Minibinder variants against a Bacillota anti-sigma factor antagonist

An exposed isoleucine on a helix of the target, an anti-sigma factor antagonist from Bacillota, marked the site where a 78-residue minibinder was modelled. Every structure and outcome described here came from computation, and none was measured in an assay.

Target sequence: MSLDIEIKFNEKENTWVISPIGEIDIYTSPKIKEILFESLEEKNSNILIDGEKLDYIDSTGLGVLISILKKVRESENHITIINLKSNIRKLFDITGLDKVFIIEE

Starting binder sequence: PPNLTPKERDLTEGFAELLLELARGGLSDAEIRRRIARFLMEKFGLDANNPEDAKDIDIAIGVLVQVVDAVKAALAAQ

This is the structural model for those sequences.
């Protein structure tokens, strides 16, 4: 299982842009968790997750996303997720997570 | 919640009622998982005999069990 993460800060939108590449599961979720929380410590902002290259996510990975959502909400920020593949988008729908994350495209 | 569509309101109410029932009921882990699976199949038309739906159900159960555990902990702290 592999996961690479591209990260940049969009100054104009005051937003961390996170692009996971590969799979988020029990083996790789600590990596993205660390990056997301460290990014918020550096700049307390909104987060945009670009799911274009996200191939798989399981309940452990979804749990990480929920934990970071709680953190950003403490500062009245939000998480937007774009470009989810249809099979992954379905997981958000059936768990109700589409009501707490802003899901686009 | 604000002005939800009828479908969104039905789904939101169903999740909340299910989660509270499961958190209060003293059910085993297996019974909780079966109840969640039944809810998902009924509300979303998922078929446990379809391999892709079965994978989706399993992942969703993992998420919703964590929510049930959190609700149980909150109720116990009252």
């Amino acid at each position: 299982m592999s996961l690479d993460i591209e990260i940049k800060f969009n100054e104009k939108e005051n937003t961390w842009v996170i692009s996971p590449i590969g799979e988020i599961d029990i083996y790789t979720s600590p990596k993205i968790k660390e990056i997301l929380f460290e990014s918020l410590e550096e700049k307390n902002s909104n987060i945009l997750i670009d799911g274009e290259k996200l191939d798989y996510i399981d309940s452990t990975g979804l749990g990480v996303l929920i934990s970071i959502l709680k953190k950003v909400r403490e500062s009245e920020n939000h998480i937007t997720i774009i470009n989810l593949k249809s099979n992954i988008r379905k997981l958000f729908d059936i768990t109700g997570l589409d009501k707490v994350f802003i899901i686009e495209e | 919640p604000p002005n939800l569509t009828p479908k969104e309101r039905d789904l939101t109410e169903g999740f909340a009622e299910l989660l509270l029932e499961l958190a209060r009921g003293g059910l085993s882990d297996a019974e909780i998982r079966r109840r969640i699976a039944r809810f998902l199949m009924e509300k979303f038309g998922l078929d446990a005999n379809n391999p892709e739906d079965a994978k989706d159900i399993d992942i969703a159960i993992g998420v919703l069990v964590q929510v049930v555990d959190a609700v149980k902990a909150a109720l116990a702290a009252q």

That isoleucine was target I94, and in the starting design binder L40, F44 and A60 lay against it, with F44 also reaching target D93. Along binder helix 3, D53 and D56 formed salt bridges with target K90, I59 rested on target D58, S59 and L91, and V63 on target S59, L62 and T95. All replacements were made in the binder, and each mutant was built on and compared with the template, meaning the best design up to that point.

The mutant Q66→E was flagged for lower predicted affinity. Binder Q66, on helix 3, had only grazed target S59, and with glutamate there the binder could not be placed with confidence. So faint a contact explained little, though a negative charge may have been unwelcome close to target D58. The starting design remained the template.

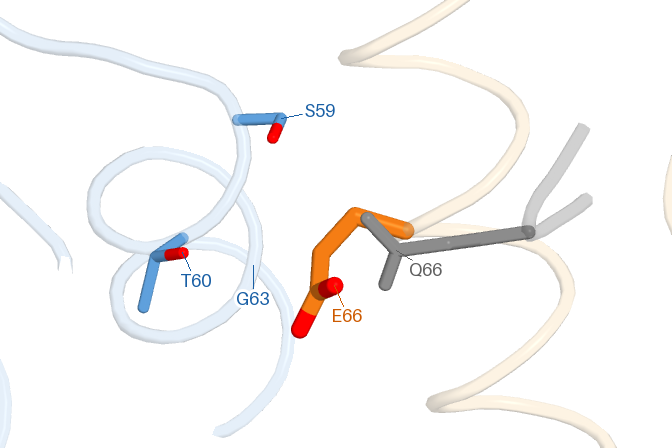
Q66→E beside target S59, T60 and G63, with the old side chain in gray, the new one in orange and the target's residues in blue. Only one of the repeated predictions is pictured each time, with dashes for its possible hydrogen bonds; the text counts only contacts that most of the models share.

Incorporating F15→R was predicted to boost affinity. The phenylalanine on binder helix 1 had leaned on target T95, and the arginine did the same, so the contacts did not account for the gain. Arginine can pack with its aliphatic stem while leaving its charged tip in water, which may have suited a partly exposed position. This mutant became the template.

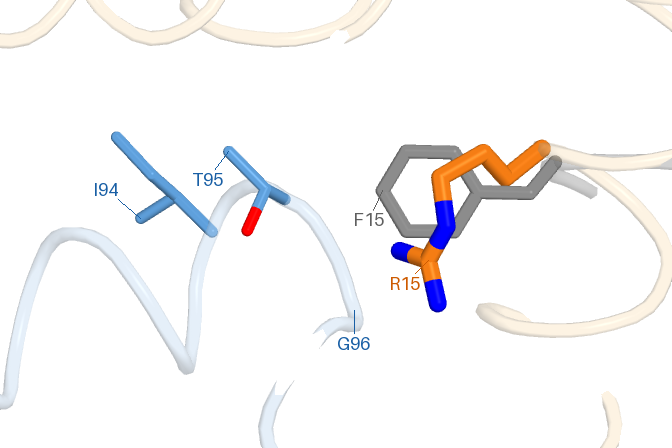
F15→R beside target I94, T95 and G96.

The binder with I59→T was a far weaker predicted hit than the template. Binder I59, on helix 3, had been lying against target D58 and L91, and the mutant gave no dependable binding arrangement. Threonine keeps the branched shape of isoleucine but is shorter and carries a hydroxyl, so it probably withdrew nonpolar cover from the target leucine. I59 was kept.

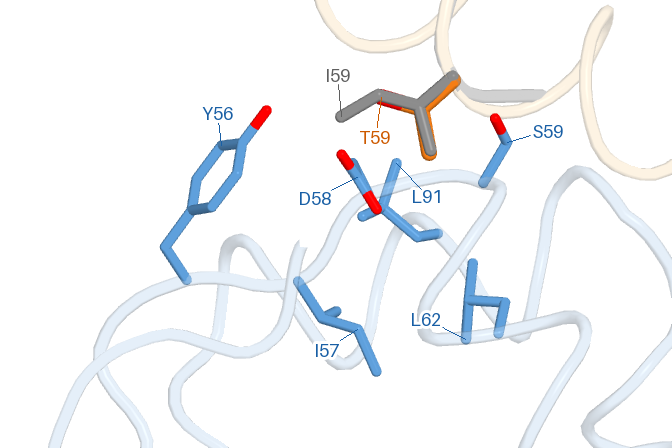
I59→T laid onto the template's pose, with target Y56, I57, D58, S59, L62 and L91.

The mutant L46→F + A60→V was annotated as strongly affinity-lowering in the prediction. Binder L46, in a loop, had brushed target K90 and I94, while A60 on helix 3 sat directly against I94. With both enlarged, the placement of the binder became uncertain. Crowding around the target isoleucine was a plausible cause, but the loss could not be assigned to either replacement, and neither was retained.

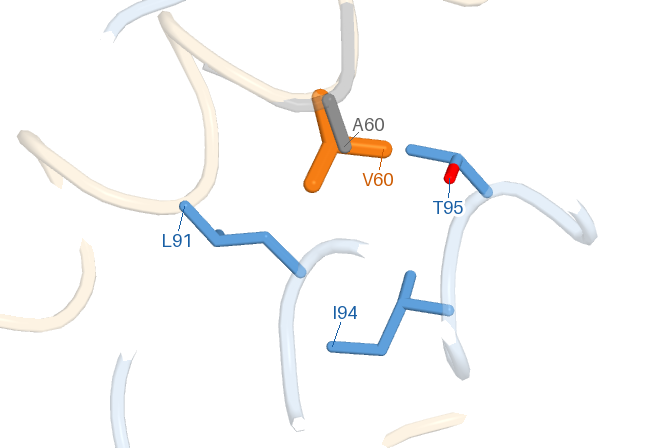
The A60→V replacement beside target L91, I94 and T95.

For F44→W, the predicted affinity flag pointed sharply down. Binder F44, on helix 2, had covered target D93 and I94, and no trustworthy complex emerged with tryptophan. Being aromatic was evidently not enough, and the larger double ring may not have fitted the space that held the phenyl ring. The template was unchanged.

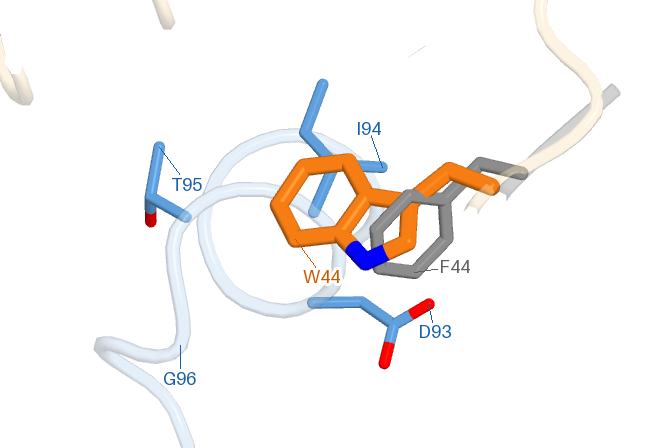
F44→W laid onto the template's pose, with target D93, I94, T95 and G96.

Incorporating L46→S was expected to leave affinity about the same. The loop leucine's light touch on target K90 and I94 gave way to a serine with no lasting contact, and the binder settled in a different pose. This suggested that the leucine contributed little at that stage, although the shift made the comparison less direct. The template kept L46.

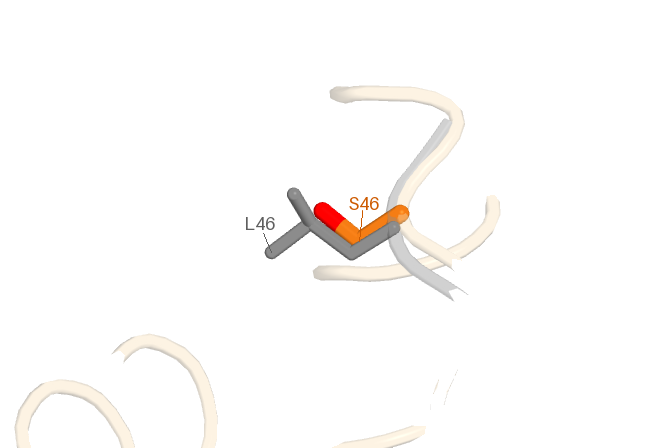
L46→S with the old binder laid onto the new pose, where no target residue was near enough to draw.

The binder with R15→Y + F44→R came out as a weaker predicted hit than the template. Binder R15 had rested on target T95, and binder F44 on target D93 and I94, but the mutant's contacts were too uncertain to read. Trading a phenyl ring for a charged group beside the target isoleucine could have been costly, though the tyrosine might also have contributed. Both replacements were dropped.

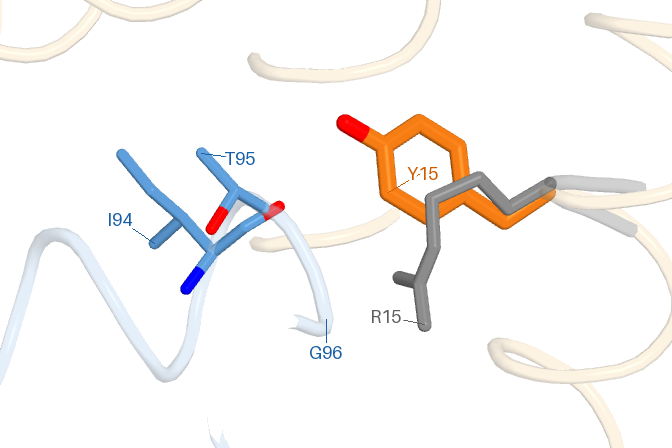
The R15→Y replacement laid onto the template's pose, with target I94, T95 and G96.

The mutant F44→M + V63→A was annotated as lowering computed affinity. It altered both the ring over target D93 and I94 and the helix 3 valine nestled among target S59, L62 and T95, and it had no well-defined place on the target. Both new side chains were still nonpolar, which hinted that shape and volume mattered too, though their separate effects were unresolved. The template stayed as it was.

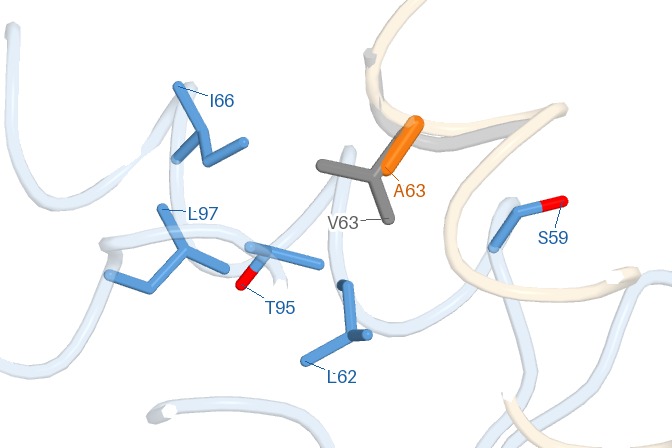
The V63→A replacement laid onto the template's pose, with target S59, L62, I66, T95 and L97.

L64→Y was flagged for a large rise in predicted affinity. Binder L64, on helix 3, had scarcely reached target T95, whereas the tyrosine lay against T95 and hydrogen-bonded to the backbone of target I94. Its ring probably supplied packing surface while carrying the hydroxyl out to a main-chain partner, something leucine cannot do. Binder R15 lost its contact with target T95, apparently at an affordable cost. The mutant became the template, now carrying R15 and Y64.

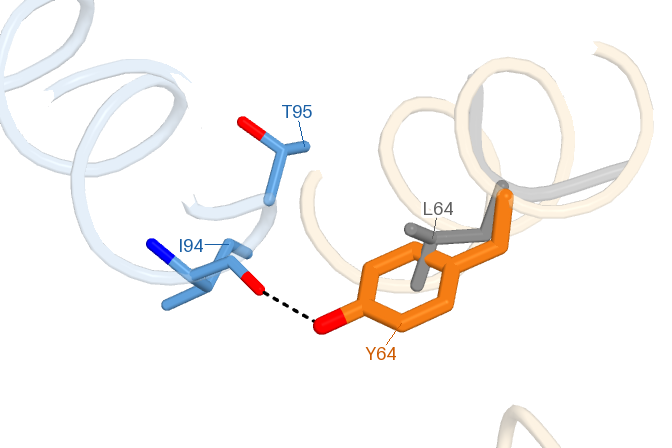
L64→Y beside target I94 and T95.

Incorporating Q66→N was predicted to reduce affinity greatly. In this template, binder Q66 made a hydrogen bond to the backbone of target S59, and with asparagine the complex was no longer reliably modelled. Asparagine offers the same amide on a side chain one methylene shorter and is less comfortable in a helix, so lost reach or a less stable helix 3 could have been responsible. Q66 stayed.

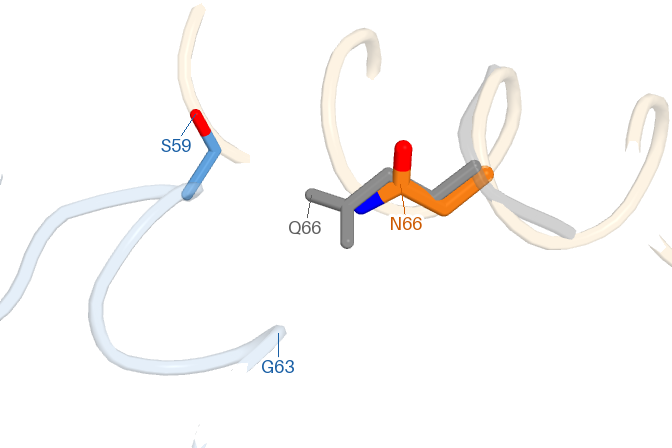
Q66→N laid onto the template's pose, with target S59 and G63.

The binder with L11→Q + V67→Y was a stronger predicted hit than the template. Binder position 11, on helix 1, had no persistent contact with the target before or after. On helix 3, V67 had also lacked one, but Y67 hydrogen-bonded to the backbone of target T95. Elsewhere, binder E8 gained a salt bridge with target K99, and binder L46 settled against target I94. The tyrosine offered the more visible explanation, yet neither replacement was made alone. Both were carried into the new template.

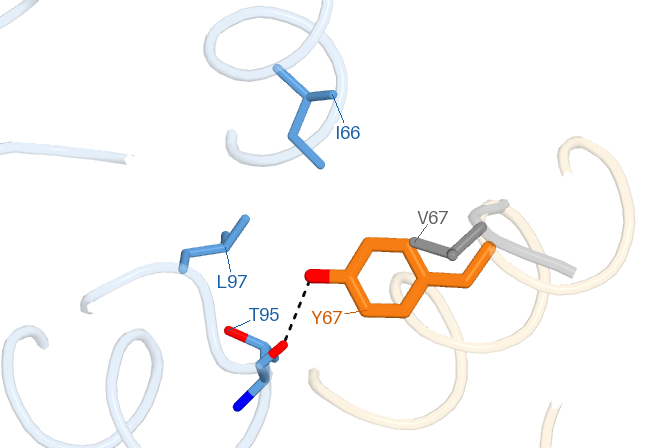
The V67→Y replacement beside target I66, T95 and L97.

The mutant D56→Q was annotated as affinity-preserving in the prediction. Binder D56, on helix 3, had lain against target K90 and L91 and paired with the lysine's charge. Glutamine kept the packing and added a hydrogen bond to the backbone of target N87, while the salt bridges from binder positions 53 and 56 to target K90 disappeared. One set of polar contacts seemed to compensate for the other, and the template kept D56.

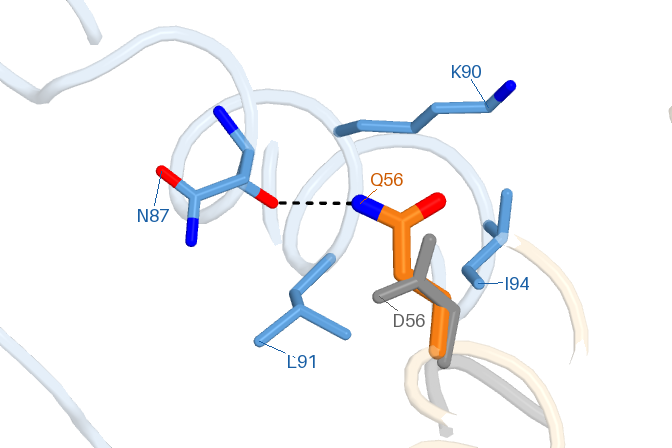
D56→Q beside target N87, K90, L91 and I94.

For Q66→M, the predicted affinity flag stayed flat. The glutamine's hydrogen bond to the target S59 backbone was exchanged for methionine packing against target S59 and G63. Taken with the glutamate and asparagine results, this suggested that a long, uncharged side chain suited to a helix mattered more than the hydrogen bond itself. Methionine was not adopted.

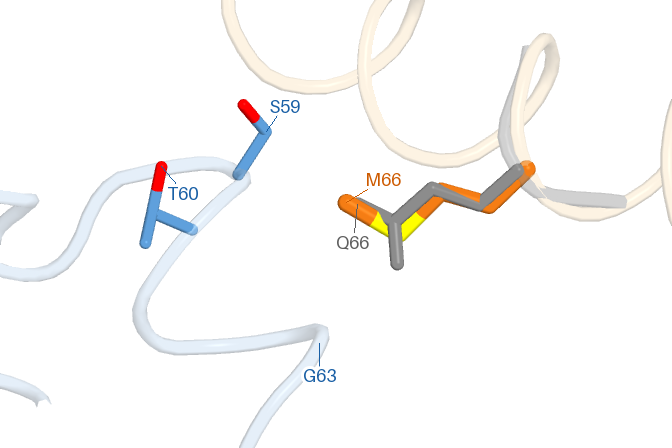
Q66→M beside target S59, T60 and G63.

Incorporating Q66→P was expected to cut affinity sharply. The bond to the target S59 backbone vanished, proline made no stable contact in its place, and the binder took a different pose. Proline lacks the backbone amide hydrogen that a helix relies on, so it probably distorted helix 3, which bore much of the interface. The template was retained.

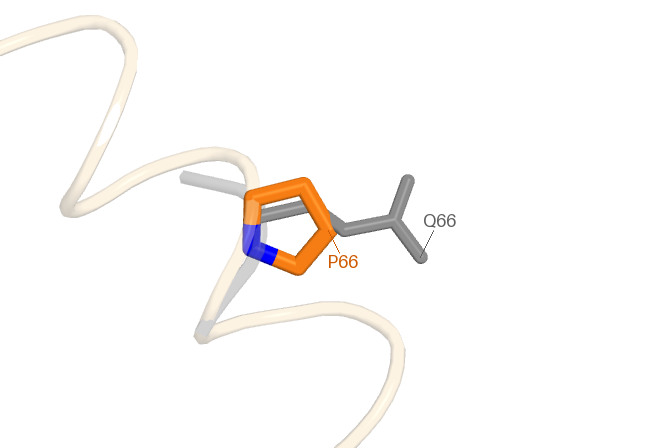
Q66→P with the old binder laid onto the new pose and no target residue within drawing distance.

The binder with V63→T ranked as a much weaker predicted hit than the template. Binder V63 had fitted against target S59, L62 and T95, whereas threonine held no consistent contact and the binder lay differently on the target. The two side chains are nearly the same size and shape, with a hydroxyl standing in for a methyl. The likeliest cause was therefore polarity, since a hydroxyl buried by target L62 would give up water with little in return. V63 was kept.

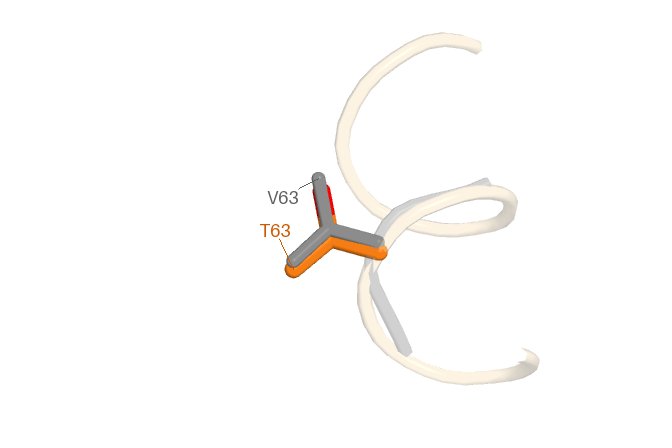
V63→T with the old binder laid onto the new pose, where no target residue was close enough to appear.

The mutant Y67→M was annotated as preserving computed affinity. Methionine lost the hydrogen bond to the target T95 backbone and only skimmed that residue. The salt bridge between binder E8 and target K99 also went, while binder R15 regained its contact with target T95. The tyrosine's bond thus appeared dispensable, a caution against crediting it with the earlier paired gain. Y67 remained in the template.

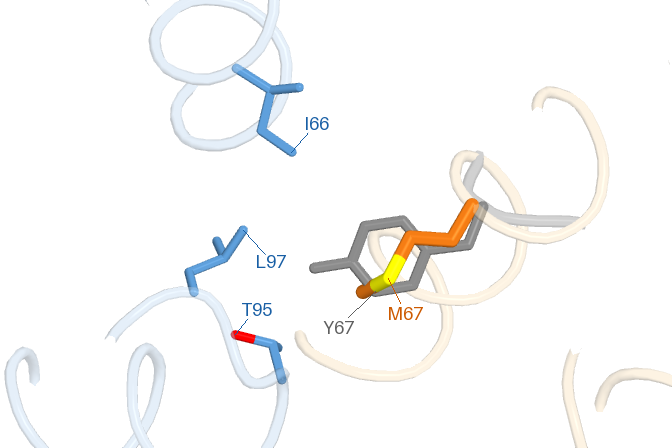
Y67→M beside target I66, T95 and L97.

A60→S was flagged for a drop in predicted affinity. The alanine's methyl group on binder helix 3 had pressed against target I94, but serine kept no regular contact and the pose changed. As at binder position 63, a hydroxyl seemed poorly suited to a close nonpolar contact, and serine's lower helix preference may have added to the cost. The template kept A60.

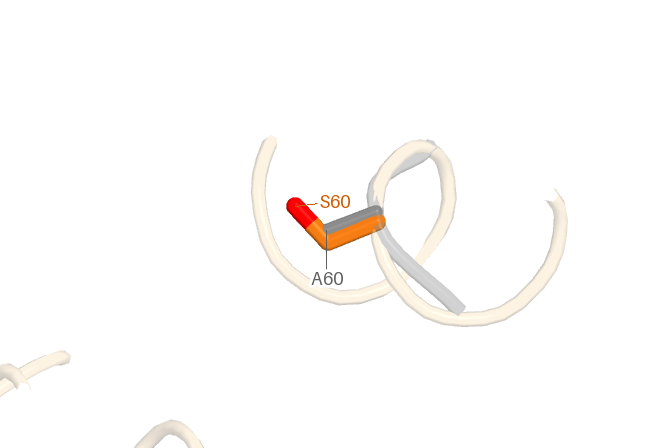
A60→S with the old binder laid onto the new pose and no target residue near enough to show.

Incorporating D56→H was predicted to make little difference to affinity. Like the aspartate, histidine lay along target K90 and L91, and like the earlier glutamine it hydrogen-bonded to the backbone of target N87. The salt bridges to target K90, including the one from binder D53, were again lost. This supported the inference that the position needed no negative charge so long as it packed and found a polar partner. The template did not change.

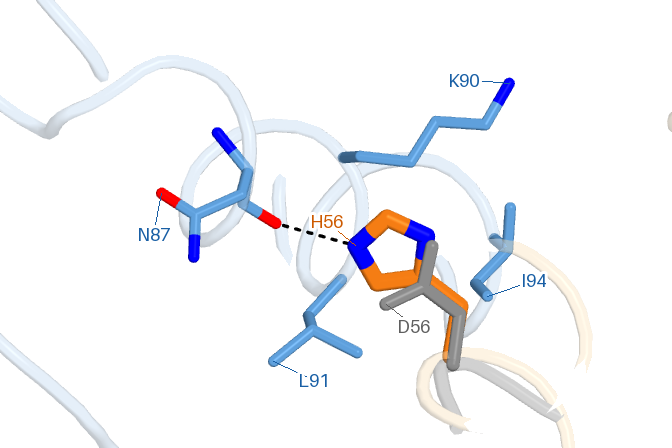
D56→H beside target N87, K90, L91 and I94.

The best design overall carried L11→Q + F15→R + L64→Y + V67→Y. Its predicted binding was far better than that of the starting design, and its interface was modelled with confidence.

Final binder sequence: PPNLTPKERDQTEGRAELLLELARGGLSDAEIRRRIARFLMEKFGLDANNPEDAKDIDIAIGVYVQYVDAVKAALAAQ

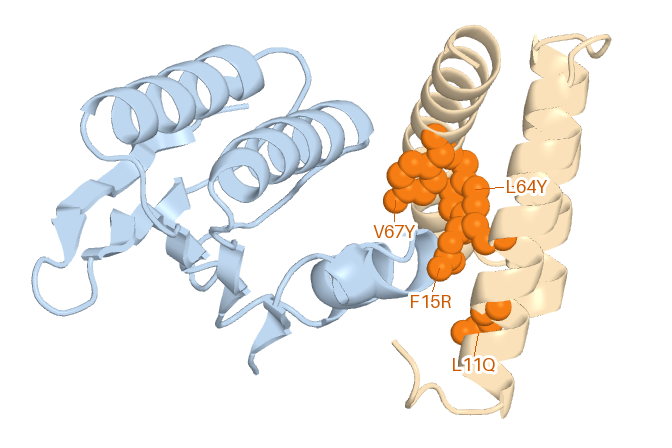
The whole final complex, with the target in pale blue, the binder in pale orange and the replaced side chains Q11, R15, Y64 and Y67 as orange spheres.

Taken together, the predictions favored a binder with a closely fitted nonpolar center. Binder L40, F44, L46 and A60 surrounded target I94, binder I59 covered target Y56, D58 and L91, and binder V63 met target S59, L62 and T95. The preferred binder side chains were phenylalanine at 44, isoleucine at 59, a small alanine at 60 and valine at 63, while loop position 46 accepted serine, albeit in another pose.

Around that center, the predictions most clearly favored tyrosine at binder position 64, where it could both pack against target T95 and bond to the backbone of target I94. Binder position 66 did best with a long, neutral glutamine or methionine, position 67 with either tyrosine or methionine, and position 15 did better with arginine than phenylalanine for reasons the contacts left open. Binder position 56 was permissive, taking aspartate, glutamine or histidine. The changes to avoid in the binder were hydroxyl-bearing replacements at 59, 60 and 63, tryptophan at 44, and glutamate, asparagine or proline at 66, along with paired replacements that enlarged, shrank or charged the nonpolar center.